# Refining a minibinder against a FAS1 domain protein

The binder covered a broad surface of its target, a FAS1 domain-containing protein from Pseudomonadota. Part of that surface was helical, and the rest was formed by strands and loops in which small hydrophobic residues lay beside arginines and lysines. All structures and binding changes described here were computed, not measured.

Target sequence: MIMMTNAIEAAGFSVFARMLRTSPFGDLLQSGGPYTIFAPTDAAFSKFPLGAFRTLMEADEQLLRSVAGYHFAAGKVVSARFVGKRIRAVTYSGQSLIIDGRDGLRVNAAIIAQPDVLIGACVVHGIDGVLWPREPEALAR

Starting binder, 90 residues: GLFSKNKSKEEQIEEMDEFIHILPEITQEIAEELKDKNGEGLIDIFFYDEDSPESAEEHFERNKKYAEKLGKKNPKKKKVLLAYLKVLLQ

Here is the predicted structure of the unmutated complex.
Amino acid sequence: MIMMTNAIEAAGFSVFARMLRTSPFGDLLQSGGPYTIFAPTDAAFSKFPLGAFRTLMEADEQLLRSVAGYHFAAGKVVSARFVGKRIRAVTYSGQSLIIDGRDGLRVNAAIIAQPDVLIGACVVHGIDGVLWPREPEALAR
Amino acid sequence: GLFSKNKSKEEQIEEMDEFIHILPEITQEIAEELKDKNGEGLIDIFFYDEDSPESAEEHFERNKKYAEKLGKKNPKKKKVLLAYLKVLLQ
Repeated sequence: MIMMTNAIEAAGFSVFARMLRTSPFGDLLQSGGPYTIFAPTDAAFSKFPLGAFRTLMEADEQLLRSVAGYHFAAGKVVSARFVGKRIRAVTYSGQSLIIDGRDGLRVNAAIIAQPDVLIGACVVHGIDGVLWPREPEALAR
Repeated sequence: GLFSKNKSKEEQIEEMDEFIHILPEITQEIAEELKDKNGEGLIDIFFYDEDSPESAEEHFERNKKYAEKLGKKNPKKKKVLLAYLKVLLQ
């Protein structure tokens, strides 16, 4: 049983937890940490184009691992650390996020709508959109 | 960026998969070396505050030491960590 994924689900991020369980990279993330996790809310997945979501959930291991990893950063950063700042963070996909706290809290284009959900050694920030790593165009549709 | 623009798309995808696979091992090893119970050391390495007096280049230079240390035992981990840190230069 993957305890972090269950805790993320219990915190109300049910679709995100399912995506993590489908990804082989999700198991690797369970043994590491501490993490800052940008978890799309279930409502955020309703904004996700249906064809793109189905493609993601049916994708090969590499794409699922990359998308899952893009939502994780090393270190436990509570939202107070973002206020008034613009921060580049490296993710486990090997690409960066921009966290902008100068007019509300955003990560890339997504709003941080549910900050500071504490799960063990990790912090989850609920976001209103799914984060897409830069990938080959065929994989990113 | 993290991956060479001169490589084919297929080679870039394979490199990305390899990097993602070992990154949790790298961050775990760094956290243990730093005795970093609260993640402050990891934050200092993997988050770059654009408003700080430190430039992105200075941030990269001072953190290269972790890649050098990893590289003494595992040259692949050095390569991966350096690529990871270079992402913050963009």

The binder's first helix lay against target Phe25, Gln62, Arg65 and Tyr92, and its second met target Val77 and Arg81. Binder residues 46 to 50 made backbone hydrogen bonds along the target strand from Arg86 to Val90, while the binder's fourth helix covered target Val90 and its neighbours. Each round began from the running best, and only replacements that improved the prediction were carried forward.

## Round 1: E50Q/L89V

Given E50Q/L89V, binding was expected to be essentially unaltered. Binder Glu50, in a loop, had formed salt bridges with target Arg86 and Arg88. Glutamine gave these up but kept the packing and the backbone hydrogen bond, suggesting that the charge was dispensable. Binder Leu89 had only grazed the target, and valine made no lasting contact.

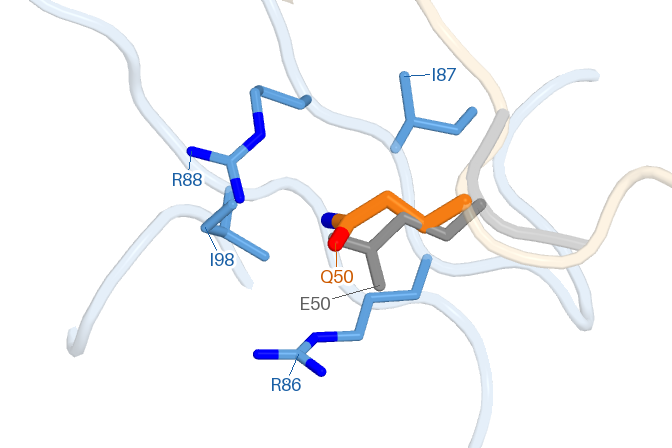
E50Q beside target Arg86 and Arg88, with the old side chain gray, the new one orange and target residues blue. Dashes in these pictures mark polar contacts in a single prediction; the text counts only contacts that most of the models share.

## Round 2: N38V/D51M

Carrying N38V/D51M, the binder was predicted to attach less firmly. Its loop residue Asp51 had hydrogen-bonded to the backbone of target Arg86; methionine instead rested against target Lys85 and Arg102. Binder Val38 lost asparagine's faint contact with target Lys76, and binder Asp49 lost its salt bridge to target Lys85. The setback could not be assigned to either replacement alone.

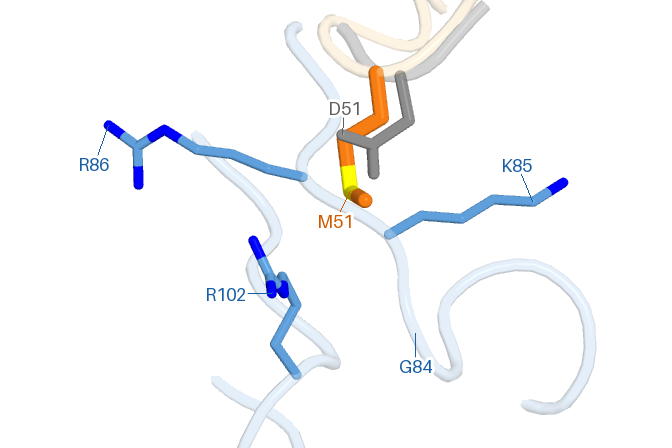
D51M with target Lys85, Arg86 and Arg102.

## Round 3: I13Y

The computed binding outlook for I13Y was neutral. In the binder's first helix, Ile13 had leaned on target Gln62, and the larger tyrosine reached target Leu63 and Pro136 as well. The wider reach brought no evident benefit, so the starting design remained the running best.

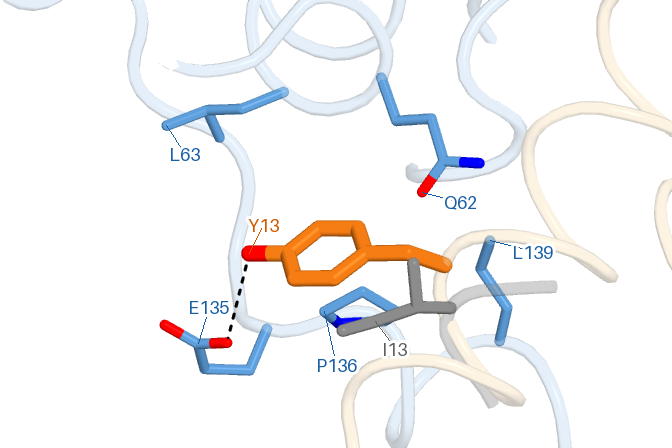
I13Y with target Gln62, Leu63 and Pro136.

## Round 4: I43F

The I43F variant was predicted to bind more strongly than the running best. Ile43, in the binder's second helix, had touched target Gly75, Val77 and Arg81. Phenylalanine exchanged the glycine contact for one with target Ile87, and its broad ring plausibly fitted these hydrophobic side chains and the arginine's stem better. Contacts also shifted elsewhere, with binder Met16 reaching target Arg65 and binder Phe46 reaching target Val90, so the benefit may have been partly indirect. I43F was carried forward.

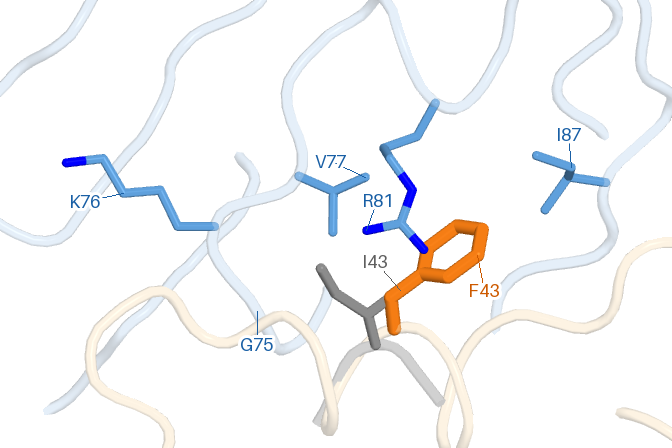
I43F with target Val77, Arg81 and Ile87.

## Round 5: T27V

In short, the prediction for T27V was no change. Binder Thr27, in the first helix, now only skimmed target Gly33, Ala74 and Tyr92. Valine, similar in shape but lacking the hydroxyl, settled against target Ala74 without apparent advantage.

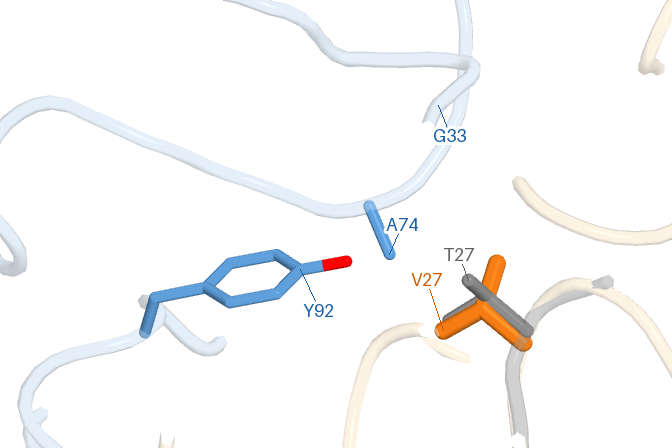
T27V with target Gly33, Ala74 and Tyr92.

## Round 6: F3Y/V87L

With F3Y/V87L, expected binding stayed about the same. Near the binder's amino terminus, Tyr3 added a hydrogen bond to the backbone of target Ser93. In the fourth helix, binder Leu87 kept valine's contacts with target Val90 and Gln95 and traded Ser96 for Gly94, so either aliphatic side chain seemed adequate.

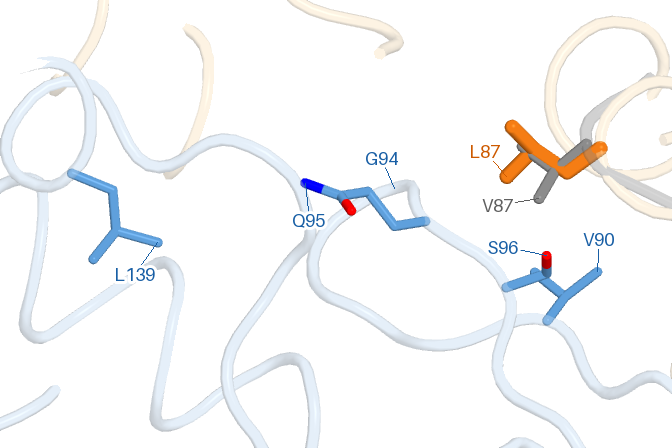
V87L with target Val90, Gly94, Gln95 and Ser96.

## Round 7: K9N/I20H

A binder carrying K9N/I20H was modelled as attaching with equal firmness. In its first helix, Ile20 had rested on target Phe25 and Leu28. Histidine kept the former, reached target Arg65 and hydrogen-bonded to the backbone of target Tyr92, perhaps compensating for its greater polarity. Binder position 9 stayed at the fringe of target Gln62.

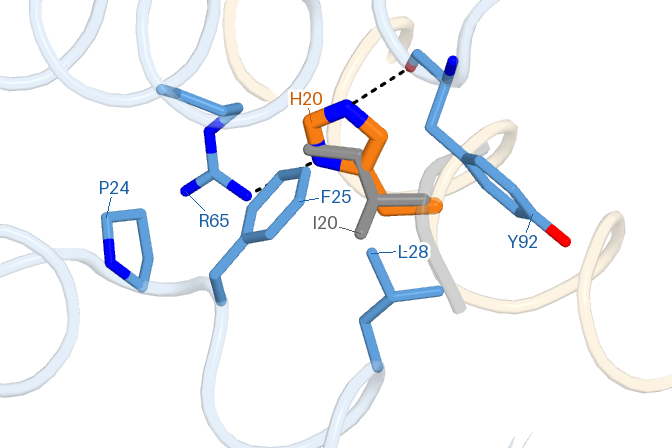
I20H with target Phe25, Leu28, Arg65 and Tyr92.

## Round 8: D51Y

For D51Y, the predicted outlook was neutral. Binder Asp51 had bonded to the backbone of target Arg86 and paired with target Arg102. Tyrosine lay against target Lys85 and Arg102 and hydrogen-bonded to the latter. The Arg86 bond and binder Asp49's salt bridge disappeared, as in round 2, so those losses alone probably did not explain that earlier decline.

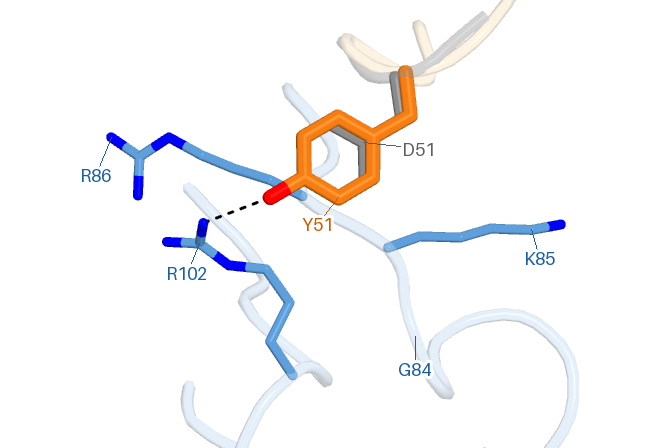
D51Y with target Lys85, Arg86 and Arg102.

## Round 9: F3I/M16S

The F3I/M16S variant was expected to bind on par with the running best. Shortening binder Met16 to serine removed most of its packing against target Arg65 and Ser66, and binder Ile3 made no persistent contact. Neither original side chain appeared essential.

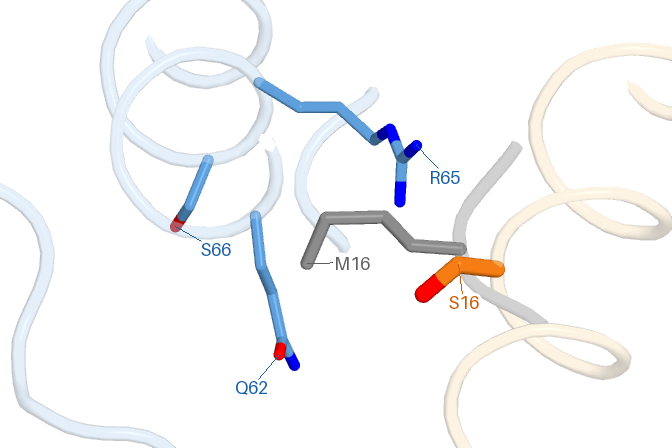
M16S with target Gln62, Arg65 and Ser66.

## Round 10: T27M/Y84E

The computed verdict on T27M/Y84E was little change. In the fourth helix, binder Tyr84 had touched target Val90 and Tyr92 and bonded to the latter's backbone; glutamate kept only the valine contact. Meanwhile, the longer binder Met27 reached target Ala74 and Tyr92, possibly offsetting the loss.

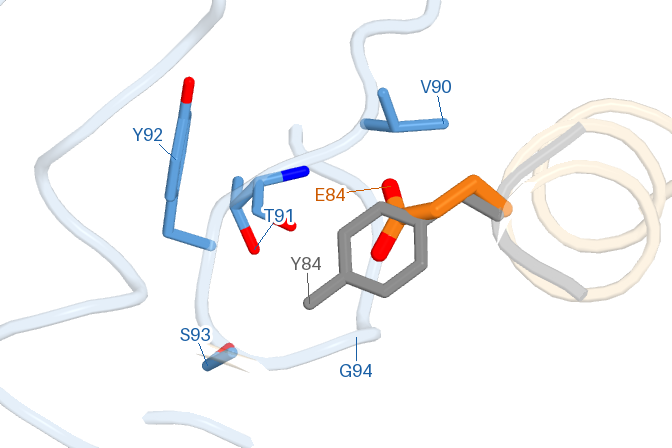
Y84E with target Val90 and Tyr92.

## Round 11: F43Y/E50P

Given F43Y/E50P, predicted binding was about the same. Binder Tyr43 kept an aromatic ring against target Val77 and Arg81, though not Ile87. Binder Pro50, lacking both a charge and an amide hydrogen, lost glutamate's salt bridges and its backbone bond to target Arg86. This end of the strand pairing apparently tolerated loosening.

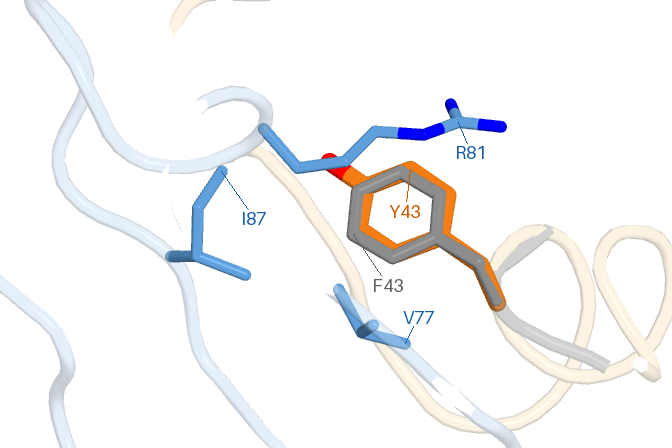
F43Y with target Val77, Arg81 and Ile87.

## Round 12: L42Q/F46A

With L42Q/F46A, the binder was predicted to hold about as firmly as before. In its second helix, Gln42 lost leucine's packing against target Pro34 and Gly75. Binder Ala46 left target Ala74 but kept the backbone bond to Val90. Even binder Phe43 lost its packing, while the first helix gained contacts with target Pro34, Tyr35 and Tyr92. The contacts did not readily explain why so much loss was tolerated.

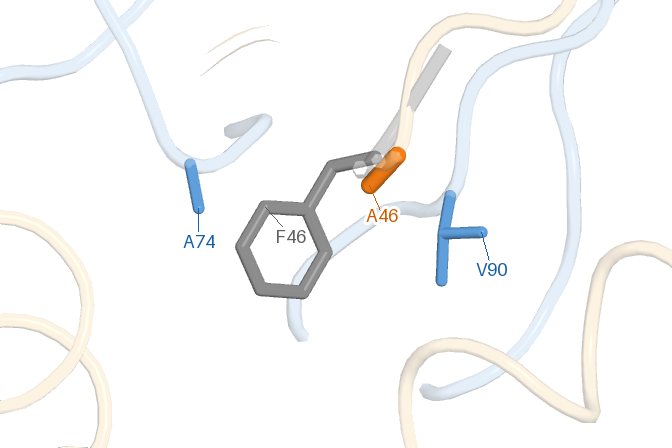
F46A with target Ala74 and Val90.

## Round 13: E40Y/L88V

The modelled outlook for E40Y/L88V was neutral. Binder Leu88 had lain across target Arg88, Ala89 and Val90. The shorter valine kept only the hydrogen bond from its backbone to target Arg88, which needs no particular side chain. Binder position 40 remained marginal, near target Arg81.

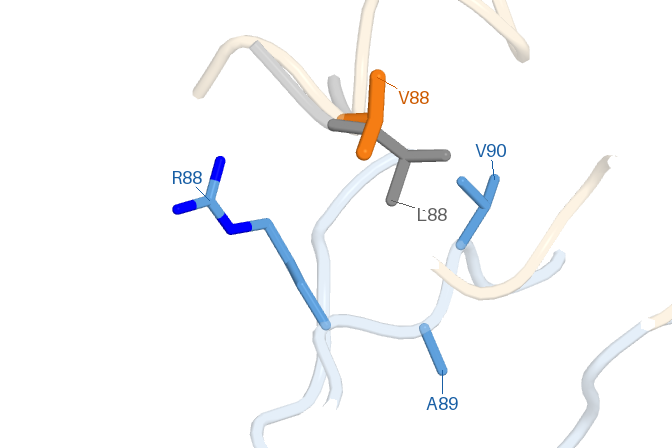
L88V with target Arg88, Ala89 and Val90.

## Round 14: L2R

The L2R variant was predicted to match the running best, still the I43F design. Binder Leu2 had touched target Gly94, whereas arginine found no stable partner. That terminal contact seemed to contribute little.

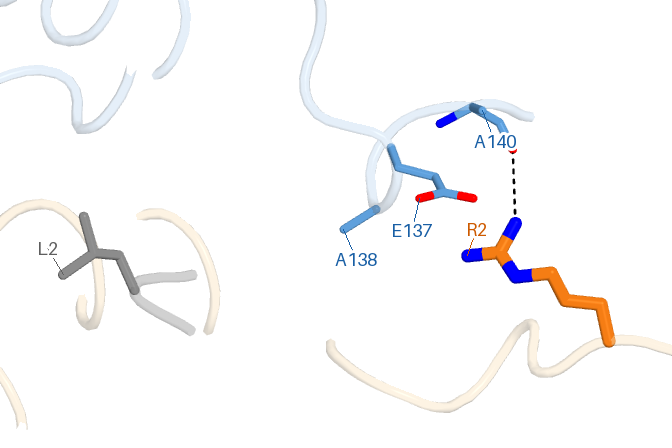
L2R, with the old binder laid onto the new pose, and target Glu137, Ala138 and Ala140.

## Round 15: H21R/L23F

In brief, the prediction for H21R/L23F was better binding. In the first helix, binder Leu23 had touched only target Tyr92, while phenylalanine spanned both Tyr92 and Ala74. Binder Arg21 gave up histidine's contact with target Leu28. A ring bridging an aromatic residue and a small hydrophobic one offered a plausible explanation, but neither replacement was tested alone. Both were carried forward.

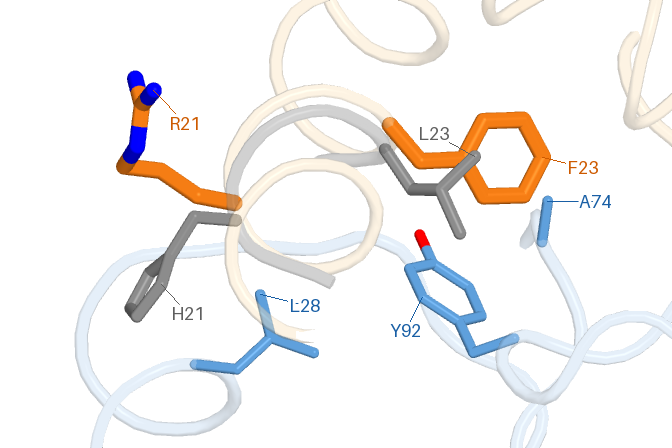
L23F and H21R with target Leu28, Ala74 and Tyr92.

## Round 16: F3I/L88P

Given F3I/L88P, binding was expected to remain much as it was. This time binder Ile3 lay against target Leu139 and Ala140 and made a backbone bond with the former. Binder Pro88 lost contact with target Ala89 but retained Val90 and the hydrogen bond to Arg88, again suggesting latitude at this position.

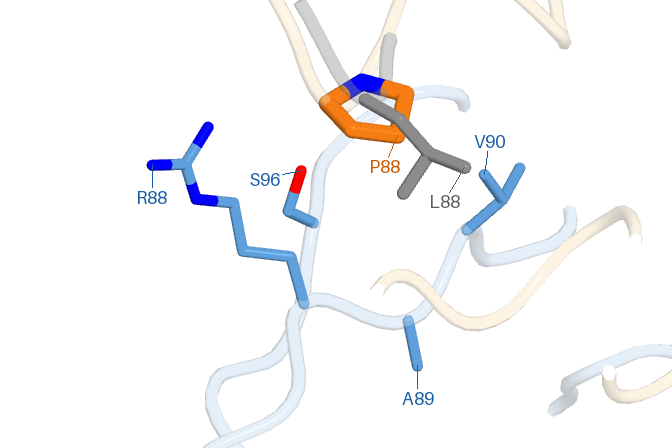
L88P with target Arg88, Ala89 and Val90.

## Round 17: P24K/D44Y

Carrying P24K/D44Y, the binder was predicted to attach more firmly. Its Lys24 touched target Leu28 and Tyr92, as proline had, and may have suited the first helix better by restoring a backbone amide hydrogen. Binder Tyr44 replaced aspartate's salt bridge to target Arg81 with a hydrogen bond and packing, a common arrangement for tyrosine and arginine. Binder Gly39 also gained a backbone bond with target Lys76. The credit could not be divided, and both replacements joined the running best.

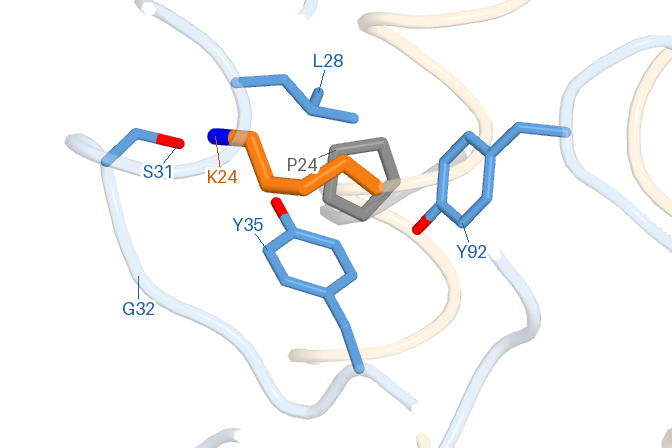
P24K with target Leu28, Tyr35 and Tyr92.

## Round 18: D17W/F46W

The predicted binding outlook for D17W/F46W was negative. Binder Trp17 spread over target Pro24, Phe25 and Arg65 but forfeited aspartate's salt bridge to that arginine. Binder Trp46 kept phenylalanine's contacts with target Ala74 and Val90. The lost charge pair was one possible cause and the added bulk another. Neither replacement was kept.

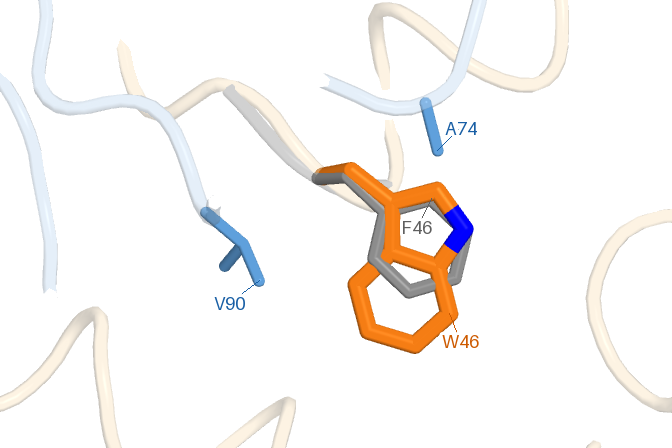
F46W with target Ala74 and Val90.

## The overall best: H21R/L23F/P24K/I43F/D44Y

The design from round 17 was the overall best, with far better predicted binding than the starting design.

Final sequence: GLFSKNKSKEEQIEEMDEFIRIFKEITQEIAEELKDKNGEGLFYIFFYDEDSPESAEEHFERNKKYAEKLGKKNPKKKKVLLAYLKVLLQ

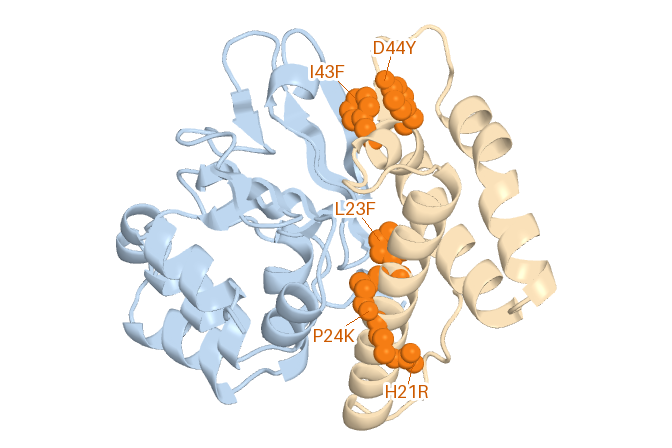
The final complex, with the target pale blue, the binder pale orange and the side chains of H21R/L23F/P24K/I43F/D44Y as orange spheres.

## What this target wants from a binder

The predictions favored aromatic side chains on two target patches. At Val77, Arg81 and Ile87, they favored binder Phe43, the only replacement shown to help by itself, with tyrosine tolerated there and binder Tyr44 alongside. Around target Ala74, Tyr92 and Leu28, they favored binder Phe23 with the helix-compatible Lys24 next to it. Support for positions 23, 24 and 44 came only from paired replacements.

The favored design also retained backbone pairing from binder residues 46, 48 and 50 to target Val90, Arg88 and Arg86. Binder Phe47, never varied, sat in a hydrophobic cluster including target Val77, Phe82, Ile87 and Ile99. Binder Ile20, Tyr84, Val87 and Leu88 supplied further packing, although each tolerated a substitute.

The predictions argued against paired tryptophans at binder positions 17 and 46, and against the hydrophobic loop pair N38V/D51M. The cautious choice would keep an acidic residue at 17 facing target Arg65, nothing larger than phenylalanine at 46, and side chains able to hydrogen-bond at 38 and 51. Extra contacts at the binder's amino terminus or at position 13 brought no predicted gain.